Mutational analysis of a minibinder against UPF0235 protein D6824_04595

The target is UPF0235 protein D6824_04595, from the PVC group.

Target sequence: MRVKAVPGASRNAVAGLLGDRLKVRVAAPAEGGKANEAIAALLARRLGVGRRDVQLVEGPTQPRKTFRVEGLSPAEVAARLNIAGPRAPS

Starting sequence of the 93-residue minibinder: SKELKRNLKGVAGLFNWAIDGLKEEFIKAEKEKGVKFTFSQFRKAVKKTGVKNYKENAEDYPGVTLKDVEKVFKKMEKDIKKAFKKIEEARKQ

A model of the two together, with the target as the first chain:
């Protein structure tokens, strides 16, 4: 799962597609060390999988990130995130 | 302005990502190479990475100057120190 994370939101949320990347809004927490975890937890909740099933594999220090999602096909991931092509999910 | 405040909060988010990711990279590197990095080395890496992320994504932060970015970095000293303590704690495990 390729992601573009956008900081400065009031809370974490999936915001639709940006090209081949899922756009994710991220709150900027006061404590360091929680930003990547917050994204992984959001994805796990939205996909209905365990936190251990979502692992950051690329981009720990940059807005463009890649997460591995275990136990779901790409089609299942898209359906659960309500992604229908280049439009934002409803 | 309200929009500027939002964009400065976004820049703080870029530094949070740098802090979070570099903490994990430094822990891994210390274990793999048998070295101990200093706080100064970690702090410099956070600044460099966060500034680079801002420059590469400046269109997301209208009205923010590089001077503003440096002020945000300086305000995050406690967060940087907290992350470095986690690196030091990982040495004992």
């Amino acid at each position: 799962m390729r992601v573009k994370a956008v900081p400065g939101a009031s809370r974490n949320a999936v915001a639709g597609l940006l090209g081949d990347r899922l756009k994710v809004r991220v709150a900027a927490p006061a404590e360091g060390g929680k930003a990547n975890e917050a994204i992984a937890a959001l994805l796990a909740r939205r996909l209905g999988v365990g936190r251990r099933d979502v692992q950051l594999v690329e981009g720990p220090t940059q807005p463009r990130k890649t997460f591995r999602v275990e136990g779901l096909s790409p089609a299942e991931v898209a359906a659960r995130l309500n992604i229908a092509g280049p439009r934002a999910p409803s | 302005s309200k929009e500027l405040k939002r964009n400065l909060k976004g820049v703080a988010g870029l530094f949070n990502w740098a802090i979070d990711g570099l903490k994990e990279e430094f822990i891994k590197a210390e274990k793999e190479k048998g070295v101990k990095f200093t706080f100064s080395q970690f702090r410099k890496a956070v600044k460099k990475t966060g500034v680079k992320n801002y420059k590469e994504n400046a269109e997301d932060y209208p009205g923010v100057t590089l001077k503003d970015v440096e002020k945000v970095f300086k305000k995050m000293e406690k967060d940087i120190k907290k992350a470095f303590k986690k690196i030091e704690e990982a040495r004992k495990q």

All structures and binding changes described here are computed by a model that assesses predicted interfaces, and none is measured.

1. Against the target, lysine in place of the binder's Glu25 makes for an essentially unchanged binder in the prediction. The mutation reverses a charge on helix 1, but neither the starting design nor the mutant can be placed reliably on the target. The starting design is kept.

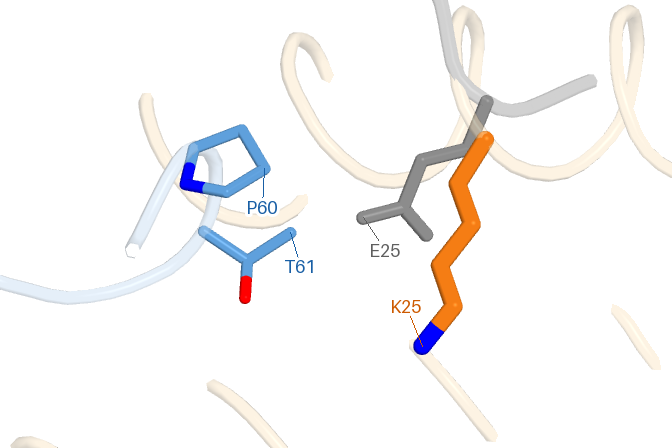
Lysine (orange) in place of binder Glu25 (gray), with target Pro60 and Thr61 (blue). Throughout, dashed lines are the polar contacts of just the one model drawn; the text counts only contacts that most of the models share.

2. For the mutant with valine in place of Ala18 and phenylalanine in place of Leu22, predicted affinity stays about level with the starting design. Both helix 1 side chains gain hydrophobic bulk, yet no definite binding mode emerges, and neither mutation is retained.

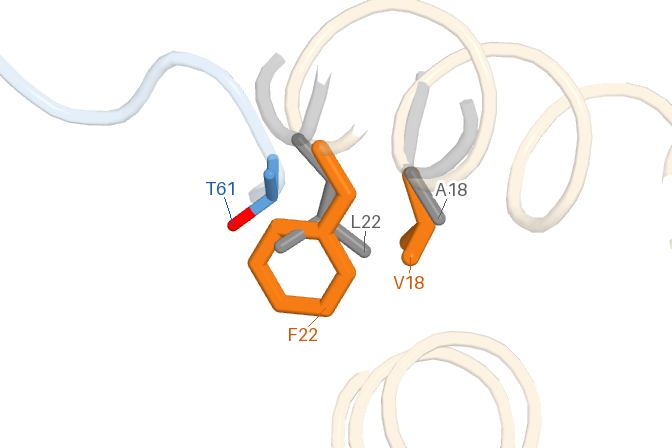
Valine in place of binder Ala18 and phenylalanine in place of Leu22, with target Thr61.

3. With leucine in place of Lys55, the binder is expected to hold the target about as tightly as before. Exchanging a charge on helix 2 for a nonpolar side chain leaves the docking uncertain, and the lysine stays.

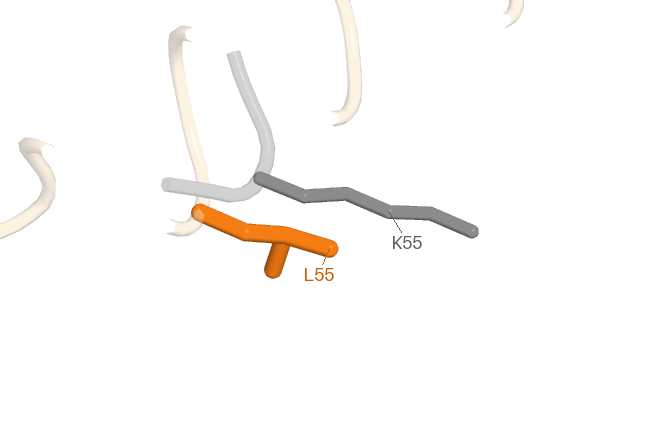
Leucine in place of binder Lys55, with no target residue near enough to draw.

4. Here leucine in place of Gly21 is examined, and predicted binding is diminished by it. A branched side chain on helix 1, where there was none, may obstruct the target's approach, although without a dependable pose this is conjecture. Glycine is kept.

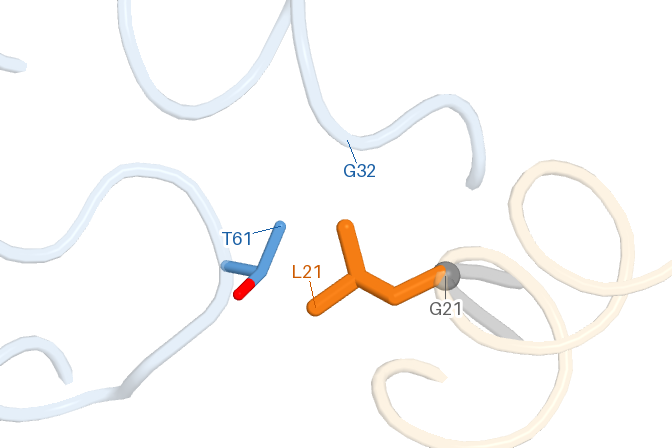
Leucine in place of binder Gly21, with the old binder laid onto the new pose beside target Gly32 and Thr61.

5. The mutant with glutamate in place of Asp20 is predicted to bind about as tightly as the starting design. The mutation preserves the negative charge on helix 1 and extends it by one methylene group. The binder's position remains unresolved, and the mutation is dropped.

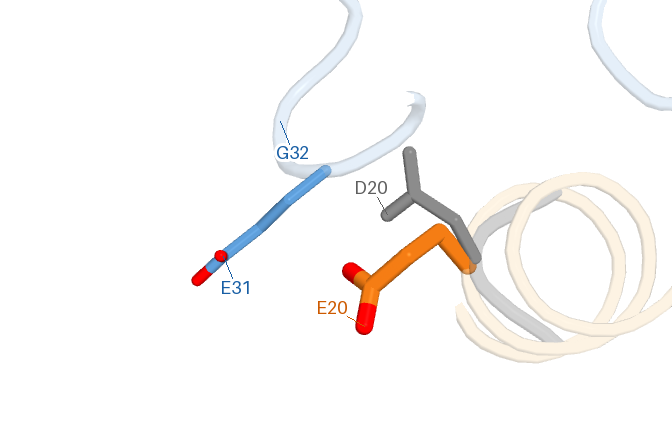
Glutamate in place of binder Asp20, with the old binder laid onto the new pose beside target Glu31 and Gly32.

6. Carrying leucine in place of the binder's Asp79, the modelled complex appears about as stable as before. Removing this charge from helix 3 does not settle the binder onto a site, so the starting design remains the best design so far.

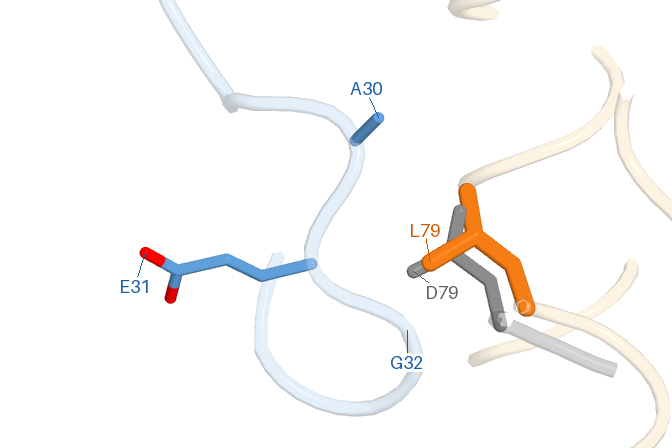
Leucine in place of binder Asp79, with target Ala30, Glu31 and Gly32.

7. Isoleucine in place of Thr49 makes for a binder of much the same predicted strength. This helix 2 position loses its hydroxyl group while staying branched, but neither form has contacts certain enough to interpret. Threonine is retained.

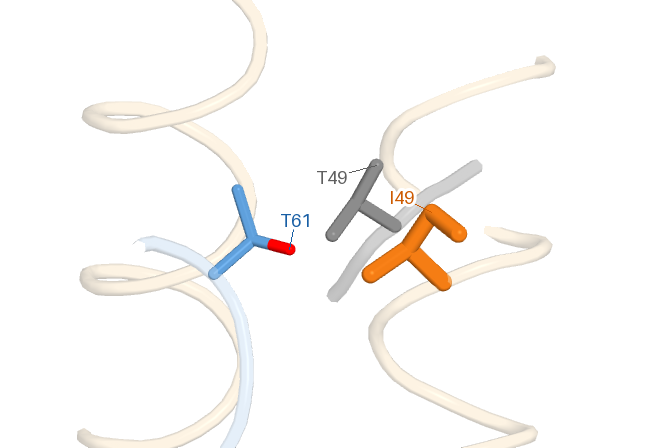
Isoleucine in place of binder Thr49, with target Thr61.

8. For the mutant with phenylalanine in place of Lys9 and proline in place of Ala18, computed affinity stays roughly level. Both lie in helix 1, which proline would ordinarily disturb. A design with no settled pose may simply have little to lose, so the result is weak evidence of tolerance. Neither mutation is kept.

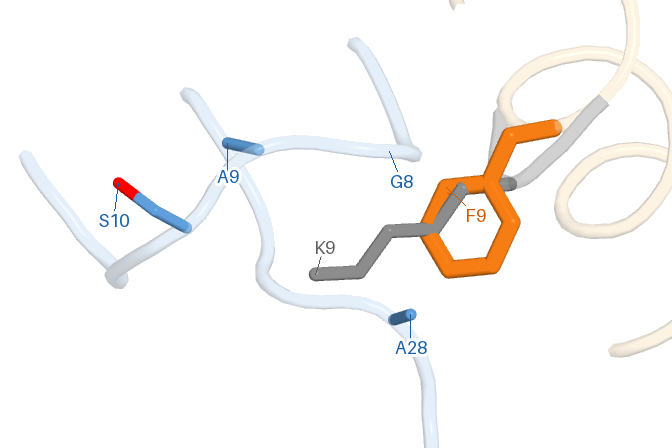
Phenylalanine in place of binder Lys9, with target Gly8, Ala9, Ser10 and Ala28.

9. With tryptophan in place of Asp20, the binder is predicted to hold on about as tightly as the best design so far. A large aromatic ring at this helix 1 position does no more than glutamate to define a binding mode, and aspartate stays.

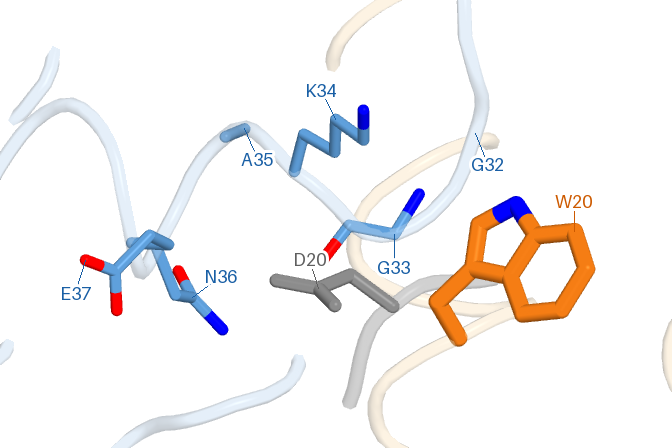
Tryptophan in place of binder Asp20, with the target segment from Gly32 to Glu37.

10. Leucine in place of Ala18 is examined next, and it diminishes computed binding. The longer side chain may be hard to accommodate on this part of helix 1, but there are no trustworthy contacts to explain the loss. The starting design is again carried forward.

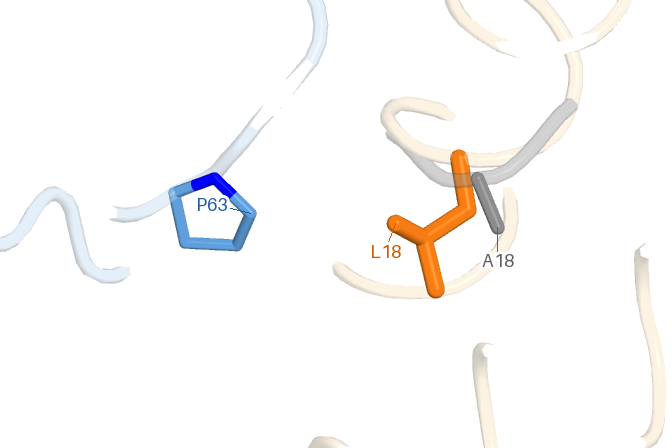
Leucine in place of binder Ala18, with the old binder laid onto the new pose beside target Pro63.

11. The mutant with methionine in place of Trp17 and glutamate in place of Asp79 is predicted to bind far more tightly than the best design so far. The binder now adopts a defined pose, in which Met17 on helix 1 rests against target Ala5, Pro7 and Pro63. These residues offer a nonpolar patch, which a flexible methionine may fit more readily than a broad, rigid indole. Glu79 on helix 3 makes no lasting contact with the target. Position 17 is therefore the likelier source of the gain, although neither mutation is tested alone. Both are carried forward.

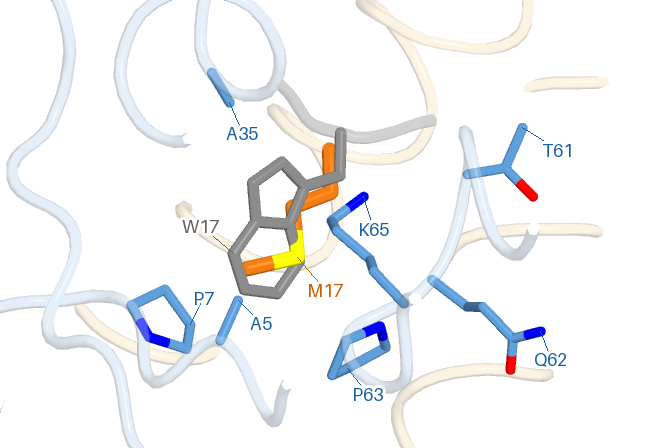
Methionine in place of binder Trp17, with target residues including Ala5, Pro7, Ala35 and Pro63.

12. Carrying glutamate in place of the binder's Gly10 and lysine in place of its Leu14, the modelled complex appears far less stable than that of mutant 11. Beforehand, Gly10 grazes target Pro7 and Gly8, while Leu14 lies against target Pro7 and Pro63. With both helix 1 positions charged, the defined pose is lost. Burying charges against proline rings is plausibly costly, since the rings offer nothing to replace lost hydration, but the two effects cannot be separated. Both mutations are discarded.

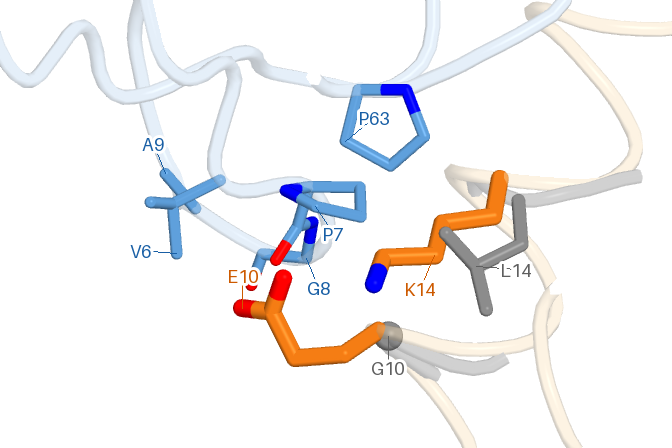
Lysine in place of binder Leu14 and glutamate in place of Gly10, with the mutant laid onto the earlier design's pose beside target Val6 to Ala9 and Pro63.

13. Against the target, leucine in place of Ala18 together with asparagine in place of Lys82 makes for a far worse predicted binder. Residue 18 on helix 1 only brushes target Thr61 in either form, and residue 82 on helix 3 has no consistent partner on the target, so the contacts do not explain the loss. The result for mutant 10 casts suspicion on the leucine, though it comes from a different background. Mutant 11 remains the best design so far.

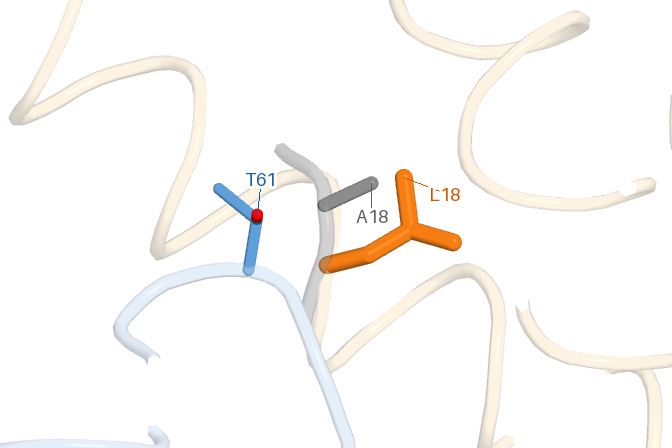
Leucine in place of binder Ala18, with target Thr61.

14. For the mutant with serine in place of Gly21, predicted affinity falls sharply. In mutant 11 this helix 1 glycine sits just within reach of target Asn36, Pro60 and Thr61, whereas the serine mutant can no longer be placed with confidence. Since leucine is also unfavorable here, a reasonable inference is that the helix passes too close to the target to admit even a small side chain. Glycine is retained.

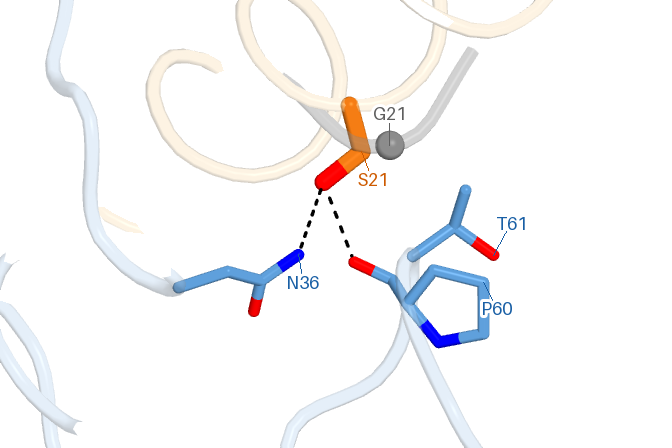
Serine in place of binder Gly21, with target Asn36, Pro60 and Thr61.

15. With aspartate in place of Asn57, the binder is expected to hold the target more tightly than mutant 11 does. The asparagine on helix 2 makes only glancing contact with target Lys4, Pro63 and Arg64, while aspartate forms salt bridges with both Lys4 and Arg64. The two side chains are nearly the same size, so the gain probably comes from setting a negative charge beside two basic strand residues. This mutant becomes the best design so far.

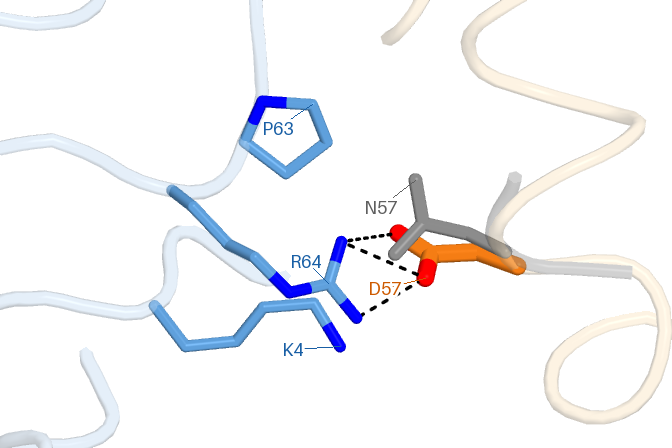
Aspartate in place of binder Asn57, with target Lys4, Pro63 and Arg64.

16. Here phenylalanine in place of Met17 is examined, and predicted binding is enhanced by it. The ring keeps methionine's contacts with target Ala5, Pro7 and Pro63 and reaches Val26 and Ala35 as well, apparently filling the nonpolar patch more completely. Size alone is an unlikely explanation, because the designs with the larger tryptophan at this helix 1 position never dock reliably. Phenylalanine is carried forward.

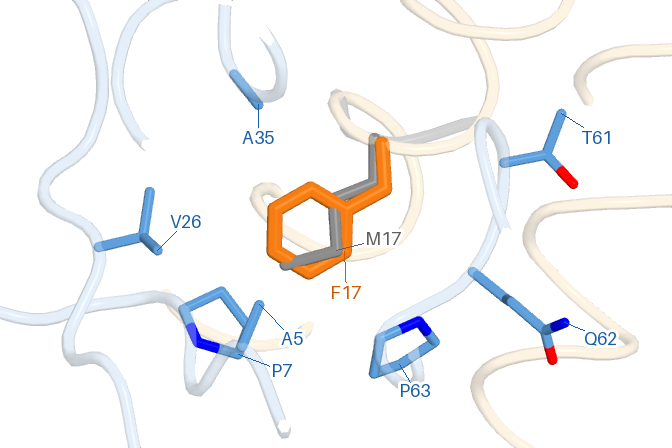
Phenylalanine in place of binder Met17, with target residues including Ala5, Pro7, Val26, Ala35 and Pro63.

17. The mutant with glutamate in place of Leu66 and lysine in place of Glu70 is computed to bind about as tightly as mutant 16. Neither helix 3 position engages the target steadily before or after mutation, which probably explains why substantial changes in charge matter so little. Mutant 16 is kept.

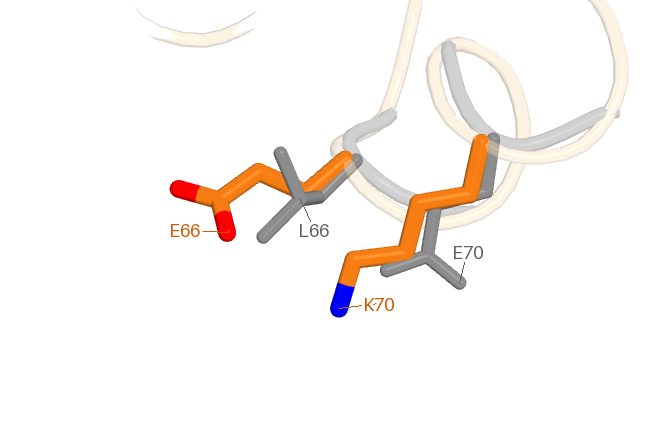
Glutamate in place of binder Leu66 and lysine in place of Glu70, with no target residue near enough to draw.

18. Carrying histidine in place of the binder's Asn53 and valine in place of its Lys86, the modelled complex appears far less stable than that of the best design so far. Asn53 on helix 2 hydrogen-bonds to the backbone of target Thr61 and lies against Gln62 and Pro63. Histidine keeps the bond and the Gln62 contact but loses Pro63, which binder Leu14 now meets. On helix 3, valine gives up the lysine's marginal contact with target Glu31. A poorer fit to the loop around Pro63, a lost charge attraction, or both could contribute, though these modest shifts do not clearly account for so large a drop. Neither mutation is kept.

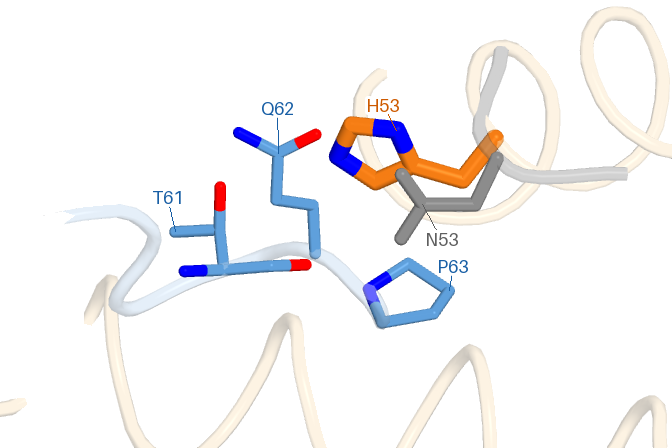
Histidine in place of binder Asn53, with target Thr61, Gln62 and Pro63.

The best design overall is mutant 16, which has phenylalanine in place of Trp17, aspartate in place of Asn57 and glutamate in place of Asp79. Its interface is modelled with confidence, and it is predicted to bind far better than the starting design.

Final sequence: SKELKRNLKGVAGLFNFAIDGLKEEFIKAEKEKGVKFTFSQFRKAVKKTGVKNYKEDAEDYPGVTLKDVEKVFKKMEKEIKKAFKKIEEARKQ

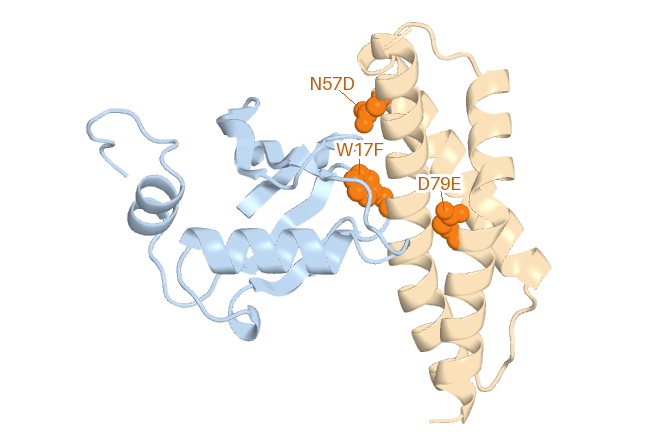
The whole final complex, with the target pale blue, the binder pale orange and the side chains that differ from the start as orange spheres.

The predictions favor a binder that meets this target with a hydrophobic anchor on helix 1 and acidic side chains on helix 2. The anchor is binder position 17, where phenylalanine is the best of the three residues tried against the patch formed by target Ala5, Pro7, Val26, Ala35 and Pro63. Binder Leu14 and Leu22 extend the packing to target Pro7 and Thr61, respectively. On helix 2, Asp57 pairs with target Lys4 and Arg64, and binder Asp60 adds a further salt bridge to Lys4.

Hydrogen bonds complete the modelled interface. Binder Asp20 bonds to the backbone of target Ala35 and Asn36 and to the Asn36 side chain, while binder Lys23 and Asn53 bond to the backbone of target Gly33 and Thr61, respectively. These contacts argue for keeping polar side chains at all three positions. The neutral results at position 20 come from designs without a defined pose and do not show that it is free to vary.

The predictions also favor keeping glycine at binder position 21 and, less certainly, alanine rather than leucine at 18. Charges at 10 and 14, and histidine at 53 with valine at 86, are best avoided, although each is tested only as a pair. Helix 3 offers little direct contact, so the favored design rests on a well-fitted aromatic ring at 17, a carboxylate at 57 and an unobstructed approach for helix 1.